# An antibody Fv against N-(5'-phosphoribosyl)anthranilate isomerase

The target is N-(5'-phosphoribosyl)anthranilate isomerase from Rhodobacterales, or possibly one domain of it: MTQTLKLLPPDLWFNQLFATKSAQRGGVVRRAVRDVERVMGRAQFEAMIKERGFQAIENGEQYIVLCNQRPVRLIR

The starting binder is an antibody Fv: VH: EVQLQESGAELVRPGTSVKMSCKAAGYTFTDYRIGWVKQRPGHGLEWIGDIGTRYGFKNYNEKFKGKATLTADTSSSTAYMQLSSLTSEDSALYYCARGLKDGPRVYDYWGQGTLVTVSA VL: DIVMTQSPASLSASVGETVTITCRASENIFKQLTWYQQKQGKSPQLLVYNANKLAEGVPSRFSGSGSGTQFSLKINSLQPEDFGSYYCQHYREDLVTFGTGTKLEIK

In silico complex, binder last:
């Protein structure tokens, strides 16, 4: 294959996750890990989350993205 | 020796556009956000927005959407801001500033400022 | 839309005095507040982040405190080099707002 594979560009896919009013107000977005792996891979996704200024938790088979920088306290 | 070197002063006409630059040195450019701040005499500091330098994610103050456009060029370690449809209200000193590594919008290093004067 | 209000707008004090500048946020910003110093004709410089963490190289006579909606910057034993303007800044969301500013004049 001599050409770049062009399914859905990772940056467009990533940005669409956060286009909702909830995300724009610092809310929560959830996404299946397998979808992340299929489109861009874990490392790129996690780096883009950090650059965007969000926080994320991997829980089971999903990412839970906190669209904010608020303190997080884990209750166990 | 972290440095943010901004482009020189601009004297421009109303209705035109201006593009200023912020060249980073002394650190890994793509690990840090670049923010932009407006300062007019007597008006304090006003945040315009910032840009993630690796993937180009932008956040704008609503007041500056449509006025300011932020870009970054990783190959030259340079961030840019373009101001469009200039009016006298755009006459100001414009700073670029570096955010914390992979962190919050806390600006630890600032450029020297680019003075923009909009004059008929 | 978070509004950051500083008081006083200006302040005169003598070398050796202790002063306190306040910053009020219109909404809860937790401890996501930063203080900057701007000397005349210079770029702003980071003093305090996360409400009470001193930036590297900042003298210990500076201290920040507060959480929620009320924050303070305290300067003990003022020095001549402390003259200038002071700004608070929030970063609770993806947005940033600067406070209205406080000009500190040394007599």

Numbering is sequential along each chain. Binder residues are labelled heavy or light, and all others belong to the target. The site includes helical residues from Q44 to R52, together with D11, F14 and N15. It also takes in the stretch from A23 to G26, the loop residues G53 and F54, and a loop running from C67 to R70.

All structures and effects on binding described here are computed predictions rather than laboratory measurements. Each step introduces one or two mutations into the baseline, meaning the best design so far, and is compared with it.

## Contacts around E51 and Q69

Step 1 combines heavy R33→Y with light Q32→D. Once these mutations are made, the predicted interaction is severely undermined. In the baseline, heavy R33 hydrogen-bonds to the backbone of E51, and light Q32 to that of Q69. The variant cannot be placed reliably on the target, so its contacts are unknown, and the damage cannot be divided between the mutations. Neither is kept.

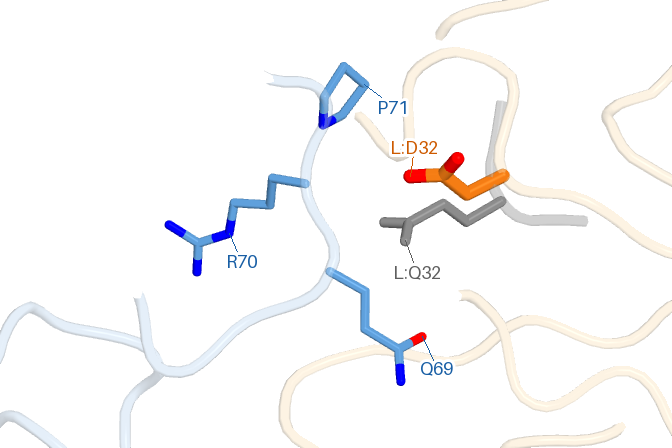
Light Q32→D near target Q69, R70 and P71, with the variant laid onto the earlier pose, the old side chain gray, the new one orange and target residues blue. Only one of the repeated predictions is pictured each time, with dashes for its possible hydrogen bonds; the description keeps to bonds found in a majority of the models.

Step 2 makes light Q32→E alone, and the predicted outlook for binding is strongly negative. Again no dependable pose emerges. Glutamate resembles glutamine in shape but lacks its hydrogen-bond donor, so it may forfeit the bond to Q69. It also adds an acid near R70, which already pairs with light E93, and that charge may be unwelcome in these surroundings. The starting design remains the baseline.

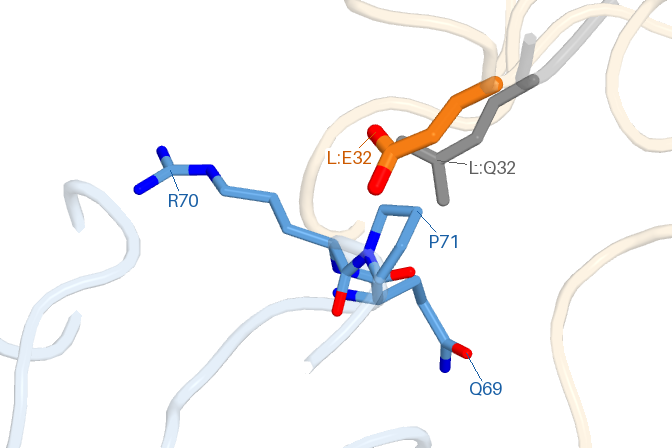
Light Q32→E beside target Q69, R70 and P71.

In step 3, heavy Y55→M seems from the prediction to be unfavorable to binding. The tyrosine, in CDR-H2, lies against Q44, A47, M48 and E51, and its backbone hydrogen-bonds to E51. The methionine variant has no trustworthy pose and is dropped. A broad, rigid ring plausibly covers this helical face better than a flexible chain does.

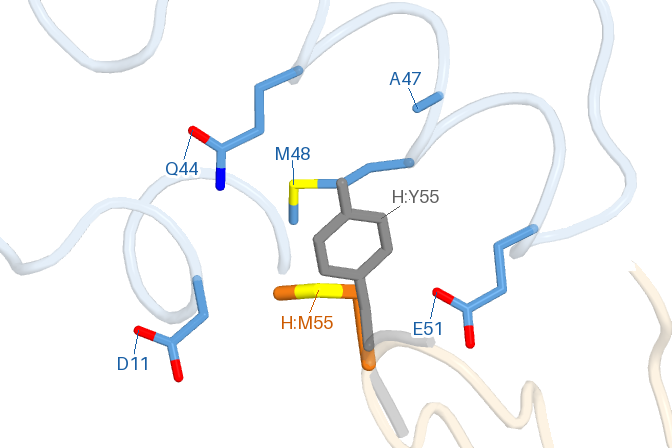
Heavy Y55→M with target D11, Q44, A47, M48 and E51.

Step 4, heavy F57→L, is flagged by the prediction as probably binding more tightly than the baseline. The phenylalanine touches F14, N15, M48, E51 and R52. Leucine gives up N15 but keeps the rest and adds a backbone hydrogen bond to E51, while heavy N59 gains a hydrogen bond to R52. A smaller hydrophobic side chain may let CDR-H2 settle more closely against the helix. Heavy L57 is carried forward.

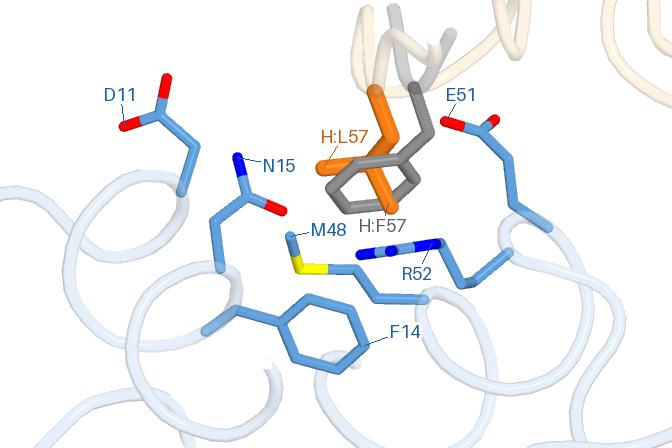
Heavy F57→L among target D11, F14, N15, M48, E51 and R52.

With heavy L57→M in step 5, the computed affinity stays about where it was. Methionine reproduces the packing and backbone bond of leucine, which suggests that either nonaromatic hydrophobic residue suits this patch. Hydrogen bonds from heavy N59 and heavy R105 to R52 disappear, as does the contact of light D94 with F54, without evident cost. Leucine stays.

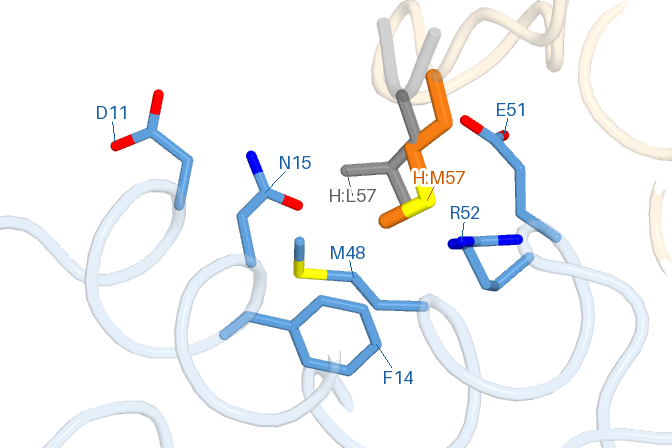
Heavy L57→M among target D11, F14, N15, M48, E51 and R52.

After heavy Y55→F in step 6, the modelled interface is plausibly as stable as before. Phenylalanine covers the same Q44, A47, M48 and E51 and retains the backbone bond to E51. Read alongside the methionine result, this implies that the ring matters and the hydroxyl is dispensable. The baseline keeps its tyrosine.

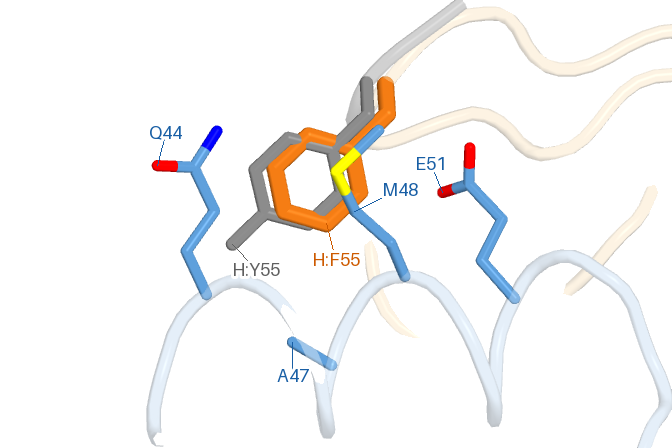
Heavy Y55→F against target Q44, A47, M48 and E51.

Once heavy R33→D is made in step 7, the predicted interaction is greatly weakened. Arginine reaches from CDR-H1 to the E51 backbone, whereas the variant has no reliable placement. Aspartate is short, cannot donate that hydrogen bond, and would bring negative charge toward a glutamate. Any of these could explain the loss, and heavy R33 is retained.

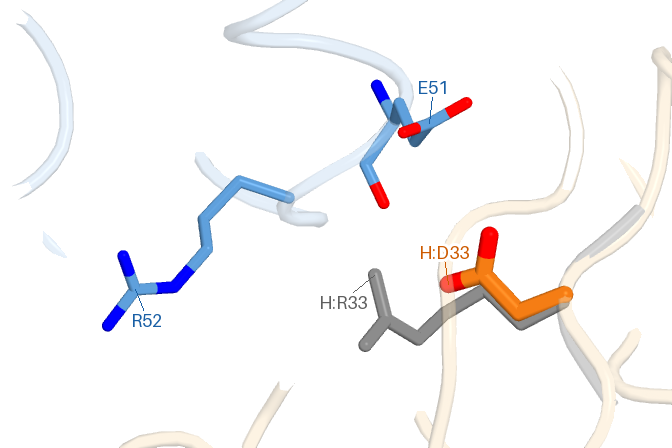
Heavy R33→D near target E51 and R52, with the variant laid onto the earlier pose.

## CDR-H3 and the neighbouring heavy-chain surface

Step 8 introduces heavy R105→V, for which the computed binding outlook is negative. The arginine hydrogen-bonds to the backbone of R52, despite lying near that residue's positive charge. Valine makes no persistent contact, and heavy D102 leaves K50, although light Y91 now touches Q69. The reach and hydrogen bond of arginine apparently outweigh any repulsion, and it stays in the baseline.

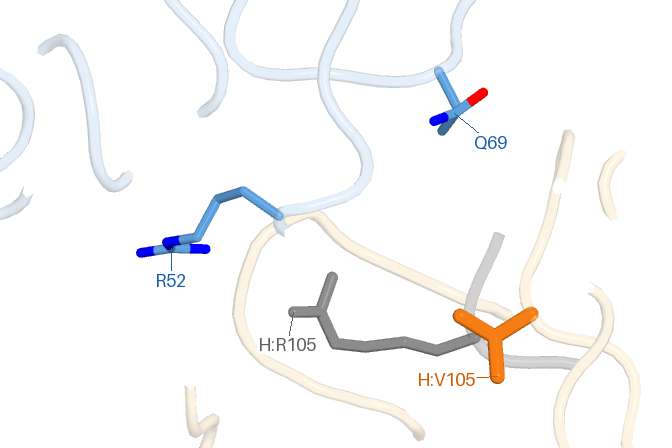
Heavy R105→V with target R52 and Q69.

Step 9 pairs heavy R54→Y with heavy G103→F, a combination that appears unfavorable to predicted binding. Heavy position 54 bonds to E51 through its backbone with either side chain. Heavy G103 only grazes Q69, and the phenylalanine finds no lasting partner. Meanwhile heavy L57 loses its packing and hydrogen bond with E51, and heavy D102 loses K50. Added bulk may disturb the loops, but neither mutation is isolated, and both are discarded.

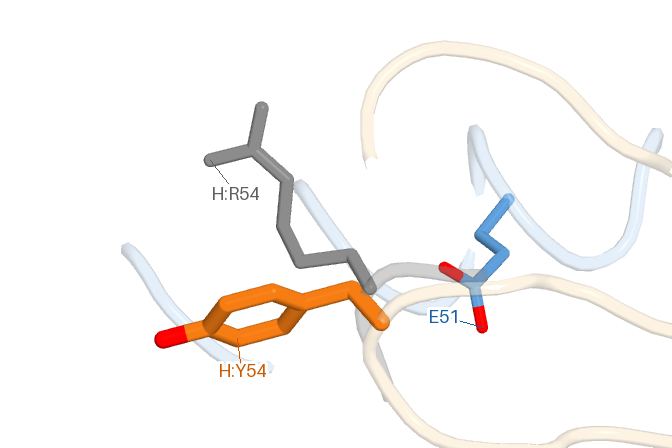
Heavy R54→Y beside target E51.

## The light chain at R70

Step 10, light R92→L, registers in the prediction as probably tighter than the baseline. The arginine in CDR-L3 places a positive charge close to target R70. Leucine instead rests against R70 and forms a backbone-to-backbone hydrogen bond with Q69. The likely benefit is that repulsion gives way to packing, since a target arginine offers a hydrocarbon stem as well as a charge. Light L92 joins the baseline.

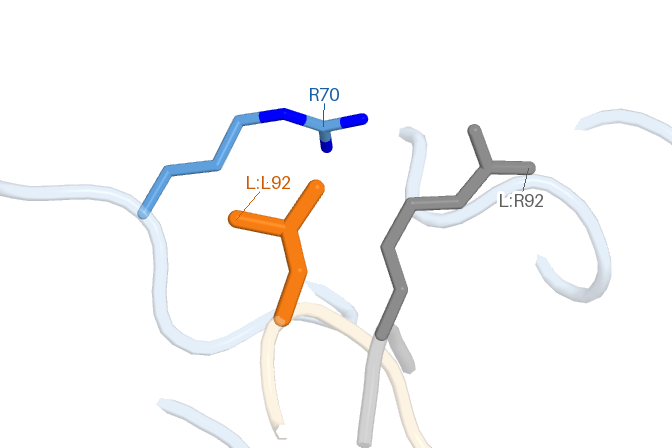
Light R92→L beside target R70.

With light F30→V in step 11, the expected affinity falls. The phenylalanine in CDR-L1 lies against R70 and P71, whereas valine holds no steady contact with the target. Both are hydrophobic, so the difference probably lies in the reach and flat surface of the ring. Light F30 is kept.

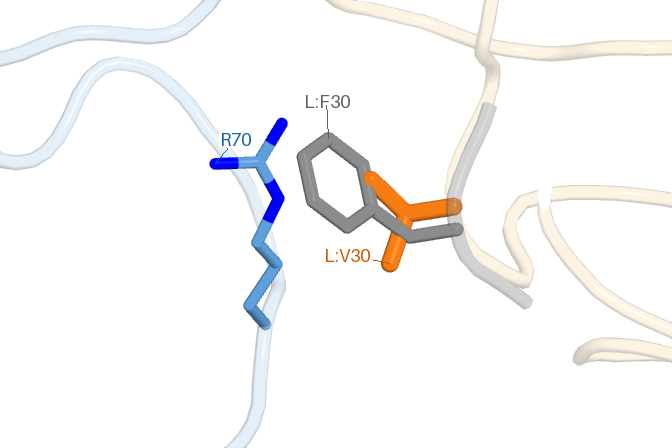
Light F30→V near target R70, with the old binder laid onto the new pose.

## CDR-H2 and the light-chain loops across the site

After heavy R54→Y and heavy Y55→F in step 12, the modelled interface is plausibly less stable. Both positions keep their backbone bonds to E51, and the ring at heavy 55 packs as before, so the local contacts do not explain the result. Elsewhere, heavy L57 loses its contacts with E51, and heavy R105 its bond to R52. Light E27 gains a salt bridge to R25 and light E93 meets Q24 and R25, apparently without compensating. The baseline is unchanged.

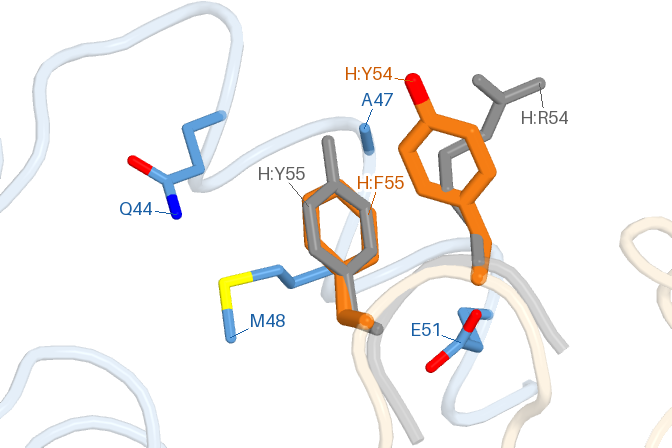
Heavy R54→Y and Y55→F with target Q44, A47, M48 and E51.

Once light L92→D and light D94→R are made in step 13, the predicted interaction is undermined. Light position 92 trades its packing on R70 and bond to Q69 for a faint touch on Q69. Light D94 forms a salt bridge with R52 and lies against F54, whereas the arginine merely brushes Q24. Light E93 gains contacts with F54, C67 and N68, but heavy P104 and light Q32 let go of Q69, and heavy R105 loses its bond to R52. Lost packing or a positive charge facing R52 could each be responsible. Neither mutation is adopted.

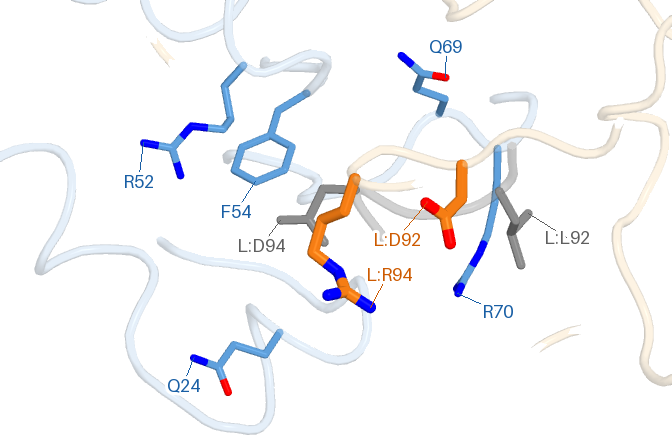
Light L92→D and D94→R with target Q24, R52, F54, Q69 and R70.

Step 14 joins light Q32→E to light E93→G, and the predicted binding outlook is positive. Light position 32 exchanges its hydrogen bond to Q69 for packing and a salt bridge with R70. Light position 93 surrenders its own bridge to R70, and the glycine only skims Q24, G26, F54 and C67. Target R25 gains a salt bridge from light E27 and packing from light L92, while heavy L57 loses E51 and light F30 loses P71.

Both mutations are carried forward. The contrast with step 2 suggests that light E32 becomes useful when light E93 no longer competes for R70. That remains an inference, because the glycine is not tested alone and the baseline has also acquired heavy L57 and light L92.

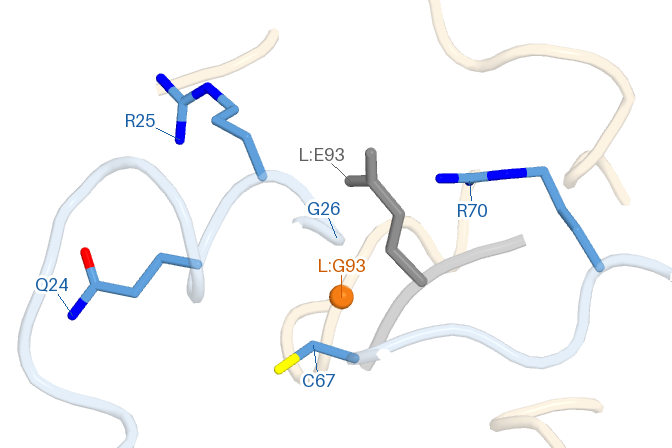
Light E93→G with target Q24, R25, G26, C67 and R70.

In step 15, heavy R54→Y with light D94→N seems inconsequential for predicted binding. The backbone bond from heavy 54 to E51 persists. Asparagine keeps the packing on F54 but not the salt bridge to R52, and heavy L57 regains its contacts with E51. Either that bridge contributes little or the other changes offset its loss. The baseline stands.

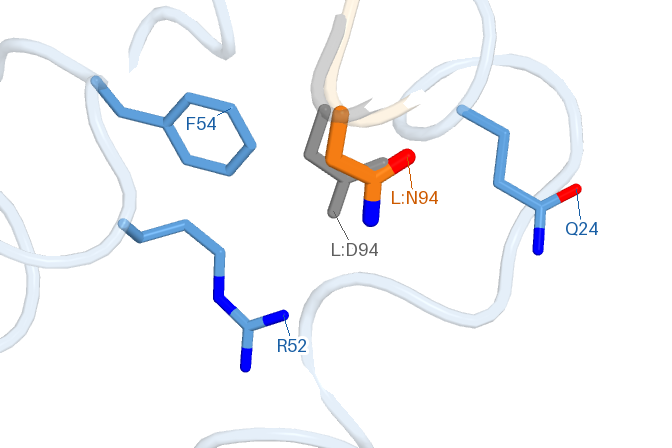
Light D94→N with target Q24, R52 and F54.

Step 16 applies heavy R54→Y and heavy Y55→F to the present baseline, and the modelled interface is plausibly more stable. The backbone bonds to E51 and the packing on Q44, A47, M48 and E51 are unchanged, so the contacts do not account for the gain. The baseline differs from that of step 12 only by light E32 and light G93, which may alter how the whole Fv sits on the target. Both heavy-chain mutations are kept.

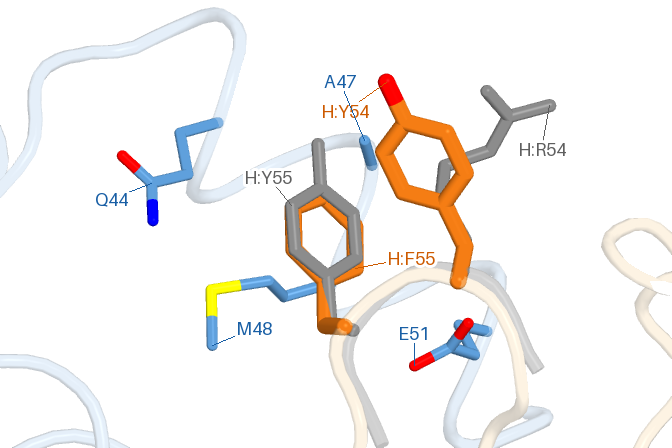
Heavy R54→Y and Y55→F against target Q44, A47, M48 and E51.

## The interface as a whole

The best design is the product of step 16: VH: EVQLQESGAELVRPGTSVKMSCKAAGYTFTDYRIGWVKQRPGHGLEWIGDIGTYFGLKNYNEKFKGKATLTADTSSSTAYMQLSSLTSEDSALYYCARGLKDGPRVYDYWGQGTLVTVSA VL: DIVMTQSPASLSASVGETVTITCRASENIFKELTWYQQKQGKSPQLLVYNANKLAEGVPSRFSGSGSGTQFSLKINSLQPEDFGSYYCQHYLGDLVTFGTGTKLEIK

It carries heavy R54→Y, Y55→F and F57→L, with light Q32→E, R92→L and E93→G. It is predicted to bind far better than the starting design, and its interface is modelled with confidence.

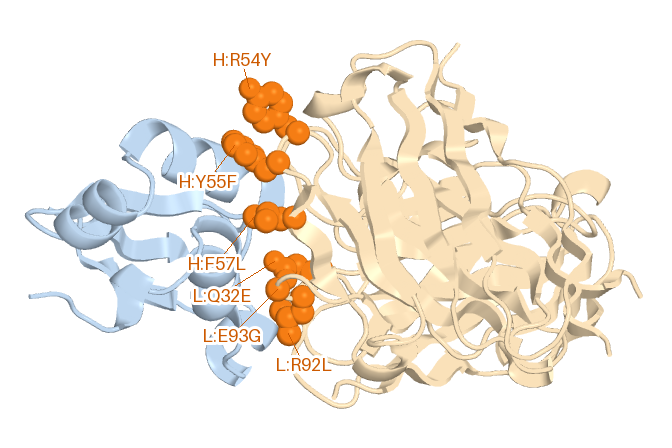
The whole final complex, with the target pale blue, the binder pale orange and side chains that differ from the start as orange spheres.

On the helix bearing E51, the predictions favor hydrogen bonds supported by hydrophobic packing. Heavy R33 and heavy R105 reach the target backbone at E51 and R52, while the backbone of heavy 53 to 55 engages E51. Heavy 55 does best with an aromatic ring, and heavy 57 with leucine or methionine against F14 and M48.

Around the target's arginines, the predictions favor nonpolar surface and well-placed acids. Light F30 and light E32 meet R70, light E27 and light L92 meet R25, and light D94 pairs with R52 while touching F54, although asparagine may serve there too. They disfavor aspartate at heavy 33, methionine at heavy 55, valine at heavy 105 or light 30, arginine at light 92, and the combinations of light D92 with light R94 and heavy Y54 with heavy F103. Some preferences are conditional: light E32 is favored only in designs that also carry light G93, and the pair of heavy Y54 and heavy F55 only once those light-chain residues are in place.